# Shaping a nanobody against an ankyrin repeat protein

The target is an ankyrin repeat domain-containing protein from Enterobacteriaceae, and the sequence used here may be just one domain of it.

Target sequence: MTPANDVLSKQISELAYKGQWEPLLNVLENYPSFINAASEKGYTPLHQAAWHGAKRPVIGKLLRMGADKTLATYNKLQTPLDIALEKNR

The starting binder is a nanobody (VHH): QVQLQESGGGLVQAGGSLRLSCAASGSFFGNLNVGWYRQAPGKQRELVAAIIRDGSTNYANSVKGRFTISRDNAANTVYLQMNSLKPEDTAVYYCNVLEIFYDFWARSYWGQGTQVTVSS

Structure prediction before any mutation:
């Protein structure tokens, strides 16, 4: 287990959980392979963006960077779209 | 590093049963959240069942009552018991393992997939 990869995944998950999009996107631009880093229950940055109602430029950037919209959370089996529909329709 | 081996797929008649296994090996302690995804031809993959490290289970509505996810922590293996199989259950099934660190974040691992084919 490499501590550097674990630390980055934690940082990315925490920034997304807190809705801190500018710092999150800056980190992901430097480490794009972490675009789908997940919390313990499987929430990726795109899930958190859907939950927080992030604006379209943020959503679009995550998708262009390779956010996987098919991943589902393990506690509720929700994709990011499922969360967006639950919260925003 | 976790390595995953799925097994248990195959061809079965509608109404039949299969049990899939996802064995995890590597340097990890046995504190995993595990889910089964499936992907039918021409469709997006979908998570159908998950078991969380606290033992709780969650199922997609399409499989509730027919599929049961369980784990054997000593063997580091998760099972998906699939009963009353239907042709629409035909798919490649993938296990996805979330290896949890610091009670907050996870590293994701994917199996190679195992084919399940349900004939009418």
């Amino acid at each position: 287990m490499t501590p550097a990869n674990d630390v980055l995944s934690k940082q990315i998950s925490e920034l997304a959980y807190k809705g801190q999009w500018e710092p999150l996107l800056n980190v992901l631009e430097n480490y794009p392979s972490f675009i789908n880093a997940a919390s313990e229950k499987g929430y990726t940055p795109l899930h958190q963006a859907a939950w927080h109602g992030a604006k379209r430029p943020v959503i679009g950037k995550l998708l262009r960077m390779g956010a996987d919209k098919t991943l589902a959370t393990y506690n509720k089996l929700q994709t990011p779209l499922d969360i967006a529909l639950e919260k925003n329709r | 590093q976790v390595q995953l081996q799925e097994s248990g797929g195959g061809l079965v008649q509608a109404g039949g049963s299969l049990r899939l296994s996802c064995a995890a090996s590597g340097s990890f302690f046995g504190n995993l959240n595990v889910g089964w995804y499936r992907q039918a031809p021409g469709k997006q993959r979908e998570l159908v069942a998950a078991i969380i490290r606290d033992g709780s289970t969650n199922y997609a509505n399409s499989v509730k009552g027919r599929f049961t996810i369980s784990r054997d922590n000593a063997a580091n293996t998760v099972y998906l018991q699939m009963n009353s199989l239907k042709p629409e259950d035909t798919a490649v099934y993938y296990c996805n393992v979330l290896e949890i660190f610091y009670d907050f974040w996870a590293r994701s691992y994917w199996g190679q997939g195992t084919q399940v084919t349900v004939s009418s």

The site spans a helical stretch of the target, including D6, K10, S13 and E14, and loops at A38 to G42 and D68 to L77. Nanobody residues are numbered sequentially along the chain. All structures and binding effects here are computed, and would need experiments to confirm them.

Each variant makes one substitution in the current lead, which at first is the starting nanobody.

## The target's loops and the neighbouring helix

L98R replaces a CDR3 leucine that rests against target Y74. Predicted affinity decreases sharply. The model finds no reliable placement for the binder, perhaps because a long, charged side chain is a poor substitute for a nonpolar surface beside the ring.

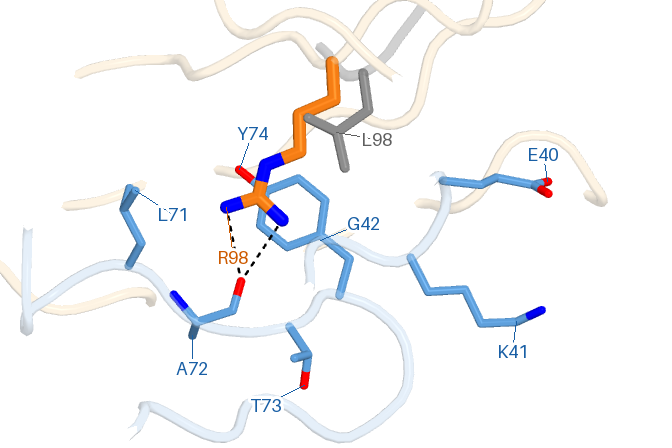
L98R near target E40 and Y74, with the old side chain gray, the new one orange and target residues blue. These views use one predicted model apiece and draw its polar contacts as dashes; a bond that most other predictions lack is treated as absent in the text.

F104Y adds a hydroxyl to a CDR3 ring that lies against target S13 and E14, while its backbone hydrogen-bonds to that of E40. The variant ranks about level with the current lead and is not kept. Tyrosine retains the backbone bond but loses the helix contacts, suggesting that they contribute little.

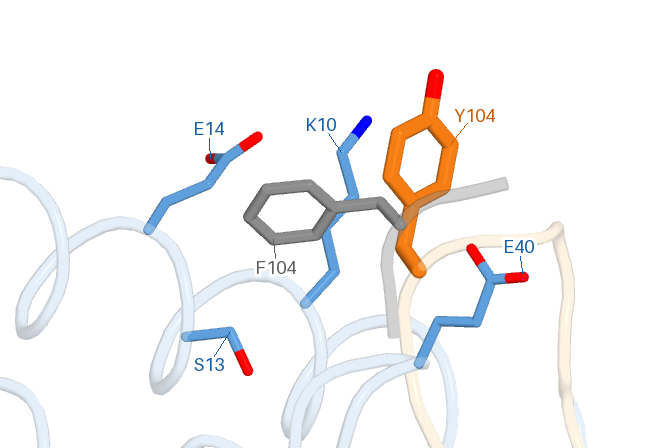
F104Y with target K10, S13, E14 and E40.

In CDR1, N33L changes an asparagine that hydrogen-bonds to the target's E40 backbone and touches Y74. By the model, this variant is far less likely to bind, and its position is uncertain. Leucine is similar in size but has no amide, so the missing hydrogen bond is a plausible cause.

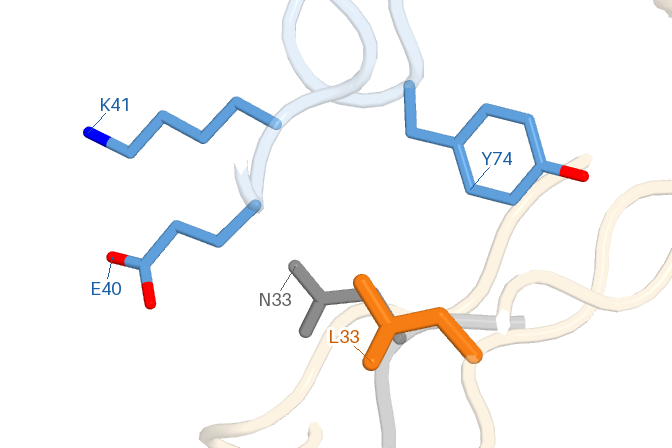
N33L beside target E40, K41 and Y74.

N96F puts a ring in place of a CDR3 asparagine that sits against target Y74 and hydrogen-bonds to it through both backbone and side chain. It underperforms badly in silico. No dependable complex emerges; phenylalanine cannot make the side-chain bond and probably crowds the tyrosine.

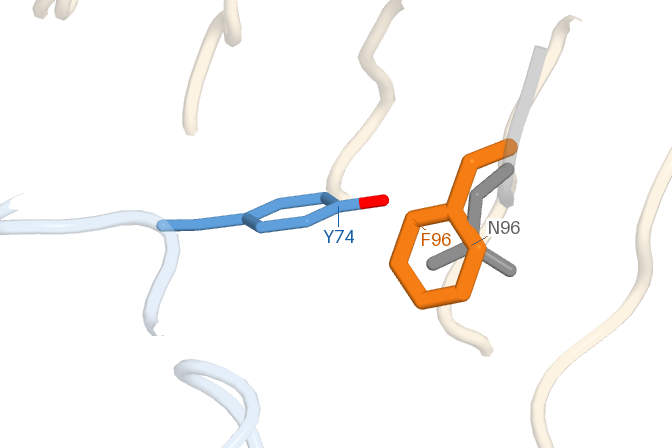
N96F overlaid on the lead's pose, beside target Y74.

Y59F removes the hydroxyl from a CDR2 residue that only grazes target L77. Predicted affinity is essentially unchanged, and the lead stays. Phenylalanine makes the same glancing contact, so the hydroxyl appears dispensable.

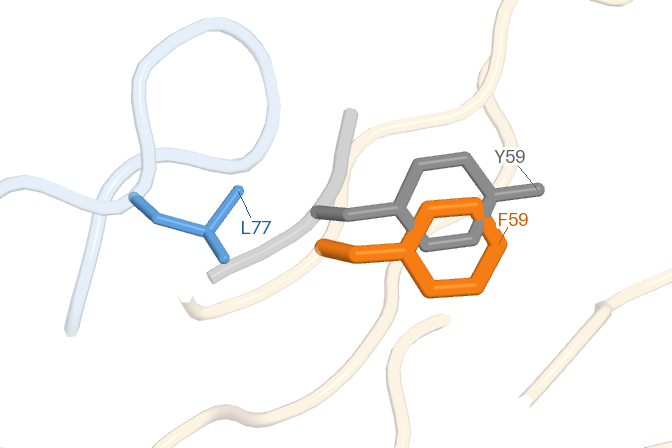
Y59F next to target L77.

F101S shrinks a CDR3 residue that brushes target D6. The substitution is predicted to impair binding, and the model cannot settle on a pose. So light a contact hardly explains this, though the ring may help shape the loop.

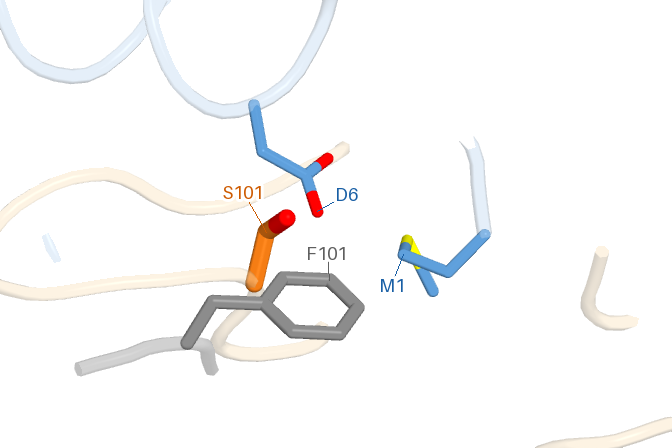
F101S overlaid on the lead's pose, with target M1 and D6.

N96D keeps the shape of the asparagine bonded to target Y74, but turns its amide into a carboxylate. It ranks far lower, with no trustworthy binding geometry. Aspartate adds a charge and gives up a hydrogen-bond donor. Taken with N96F, this suggests that the position needs a compact, neutral, polar group.

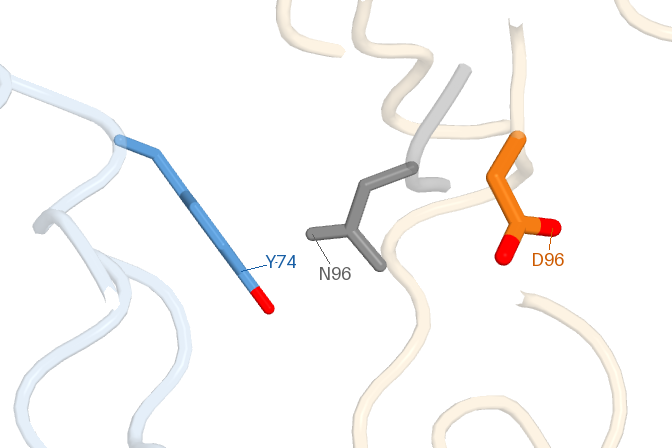
N96D beside target Y74.

G35W introduces the largest side chain at a CDR1 glycine whose backbone hydrogen-bonds to target Y74. A steep decrease in predicted affinity follows. The binder has no well-defined placement, probably because the indole takes up space that the tyrosine needs.

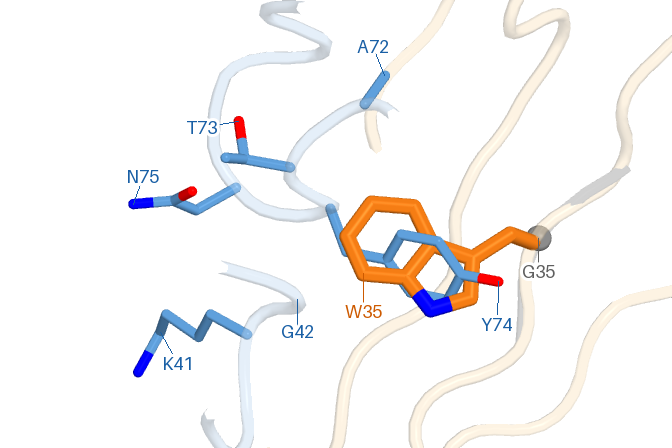
G35W overlaid on the lead's pose, with target K41, G42 and A72 to N75.

## CDR3 along the target helix

F104G strips away the ring that meets target S13 and E14. The variant performs about as well as the lead in silico and is set aside. The backbone bond to E40 survives, further evidence that the phenylalanine side chain adds little.

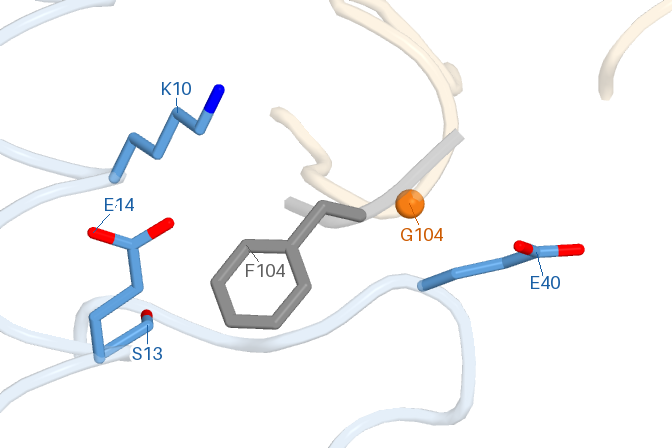
F104G with target K10, S13, E14 and E40.

F104E puts an acid in place of that same ring beside target S13 and E14. Predicted affinity increases, and this variant becomes the current lead. Glutamate keeps the E40 backbone bond and forms a salt bridge with target K10, while binder I52 gains a contact with target K41. The salt bridge, which neither tyrosine nor glycine can offer, may outweigh the cost of bringing a like charge close to E14.

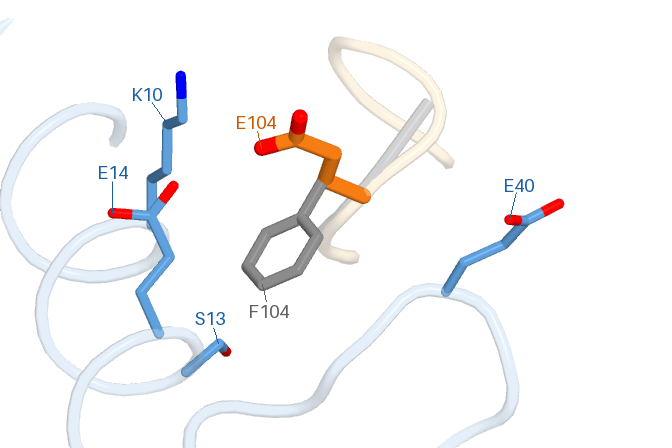
F104E among target K10, S13, E14 and E40.

Next door, W105Y replaces a tryptophan that lies against target D6, S9 and K10. It outperforms the lead by a wide margin in silico, so both F104E and W105Y are carried forward. Tyrosine sits further along the helix, against K10, S13 and E14, and hydrogen-bonds to E14. Binder E104 also no longer lies close to E14. The new bond and the eased repulsion probably both help.

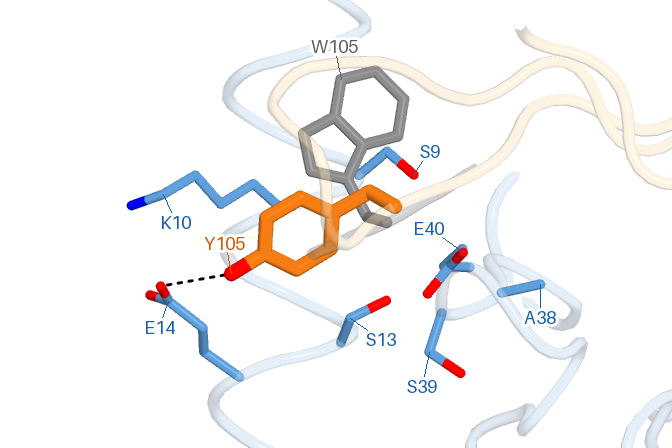
W105Y with target S9, K10, S13, E14 and the A38 to E40 loop.

## CDR1 and CDR3 across the site

G35F places a phenyl ring on the glycine whose backbone bonds to target Y74. The model judges it much less likely to bind and gives no firm pose. As with tryptophan, lack of room is the likely problem.

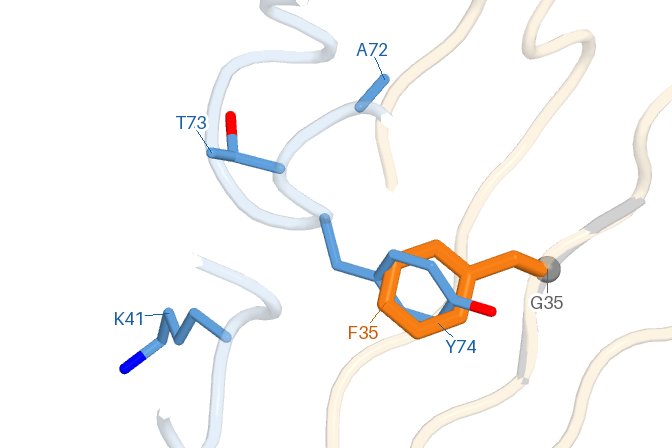
G35F overlaid on the lead's pose, with target K41 and A72 to Y74.

Y105R exchanges the tyrosine that contacts target K10, S13 and E14 for arginine. It is predicted to impair binding severely. Although arginine could in principle pair with E14, it makes no lasting contact with the target, and binder Y102 loses its contact with K10. A ring seems to suit this surface better than a flexible positive charge, which K10 may repel.

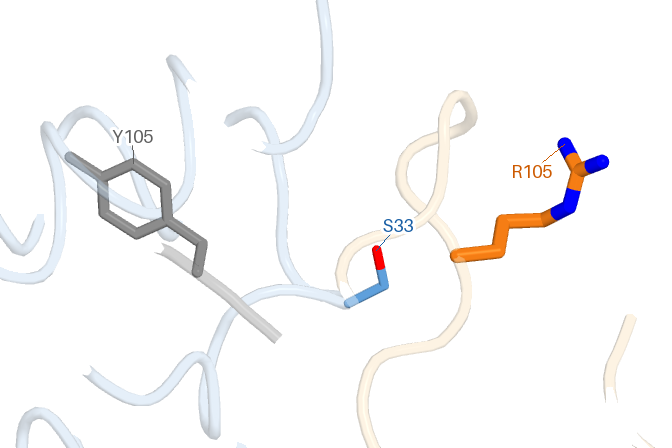
Y105R with the earlier binder overlaid on the new pose, and target S33 shown.

F101L trades a ring, which in the current lead rests against target D6, for a smaller aliphatic group. The variant ranks far lower. Leucine only skims D6, and binder I52 loses its contact with target K41. Since serine also fared poorly, the ring's size or flat shape may be what supports this part of the interface.

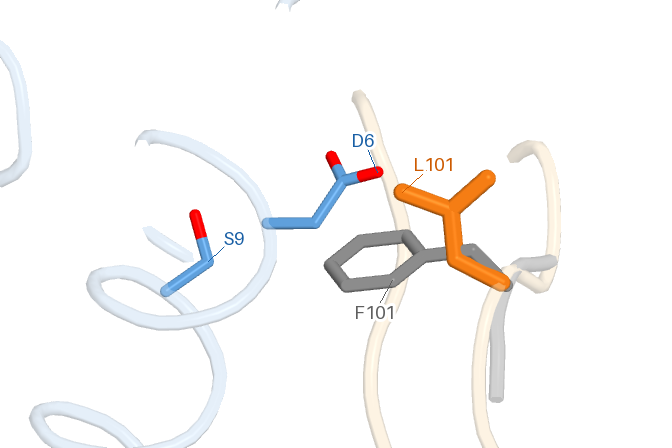
F101L near target D6 and S9.

G35I tries a branched aliphatic side chain at the glycine bonded to target Y74. Predicted affinity decreases greatly, and the binding mode is unresolved. The crowding therefore seems to extend beyond aromatic rings.

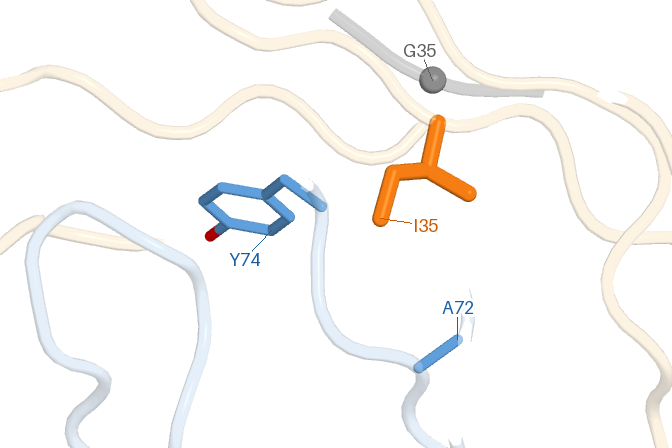
G35I beside target A72 and Y74.

G35V offers a smaller branched group at the same Y74 contact. This variant underperforms heavily in silico, again without a reliable pose. Even valine appears too large, which suggests that glycine's lack of a side chain lets the tyrosine reach the binder's backbone.

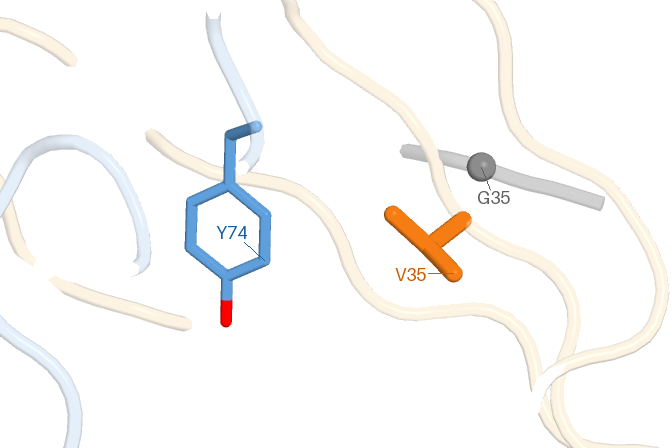
G35V beside target Y74.

A106W enlarges a CDR3 alanine that shares a backbone hydrogen bond with target A38. By the model, binding becomes far less likely. Tryptophan gains contacts with target S39 and E40, but the A38 bond disappears. So do binder G35's bond to Y74, E104's backbone bond to E40 and Y102's contact with K10. The bulky group probably pushes the binder out of alignment, costing more than its own contacts provide.

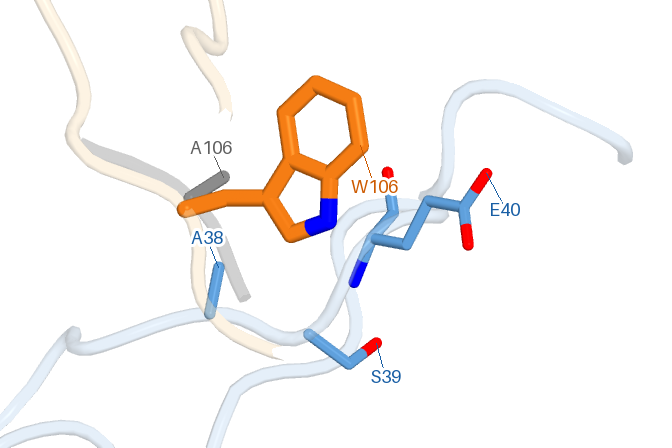
A106W with target A38, S39 and E40.

V34D puts a charge on a CDR1 valine that has only marginal contact with target Y74. It ranks lower than the lead. Aspartate's contact is just as faint, so the interface offers no clear explanation. This position usually points into a nanobody's core, where a charge could disturb the fold.

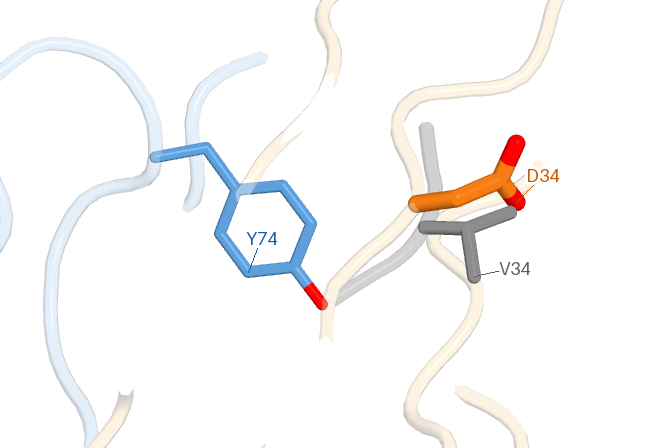
V34D near target Y74.

R107H replaces a CDR3 arginine that forms a salt bridge with target D6. Predicted affinity holds about steady, and the lead is retained. Histidine lies against D6 and hydrogen-bonds to it, which apparently makes up for the salt bridge.

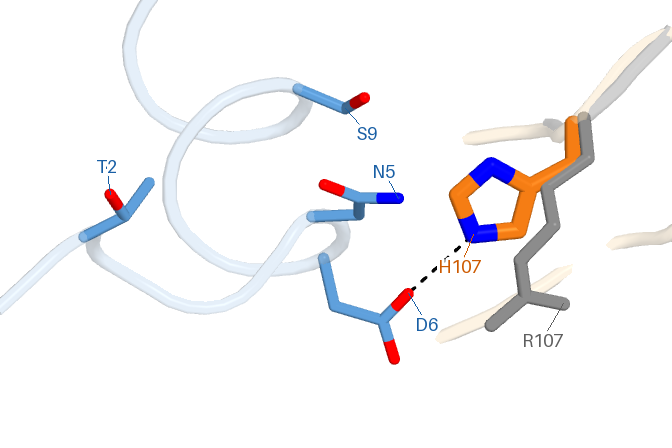
R107H with target T2, N5, D6 and S9.

## The whole interface

The best design carries F104E and W105Y. It ranks far higher than the starting nanobody, and its interface is predicted with confidence.

Final sequence: QVQLQESGGGLVQAGGSLRLSCAASGSFFGNLNVGWYRQAPGKQRELVAAIIRDGSTNYANSVKGRFTISRDNAANTVYLQMNSLKPEDTAVYYCNVLEIFYDEYARSYWGQGTQVTVSS

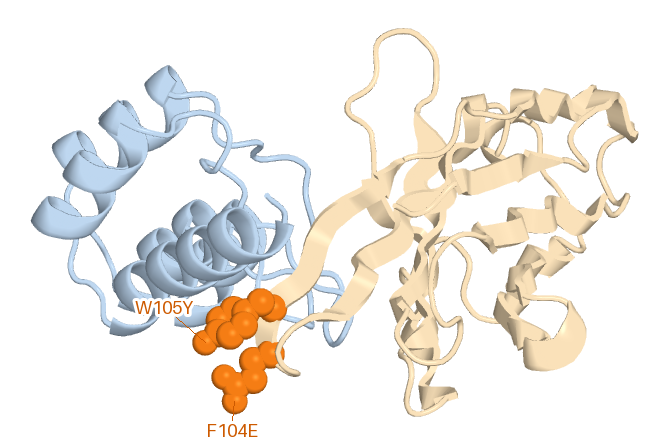
The final complex, with the target pale blue, the binder pale orange and the side chains that differ from the start as orange spheres.

## What this target wants from a binder

The predictions favor a close-fitting pocket around target Y74, with glycine at binder position 35, neutral asparagines at 33 and 96, and nonpolar leucine at 98. Framework residues Y37, Q44, R45, L47 and W110 hold the surrounding loop, including a salt bridge from R45 to target D68, though none was varied.

Along the helix, the model favors tyrosine at binder position 105, where it bonds to target E14, and retaining phenylalanine at 101. Glutamate is preferred at 104, although its salt bridge to K10 is not among the final model's contacts, so its lasting role is less certain. The backbones of binder residues 104 and 106 pair with target E40 and A38, and a small alanine at 106 appears to preserve that alignment. Position 107 accepts arginine or histidine as a partner for D6, and 59 tolerates either tyrosine or phenylalanine.

The predictions argue against bulk at 35, 96 or 106, the loss of the amide at 33 or the ring at 101, an acid at 34 or 96, and arginine at 98 or 105.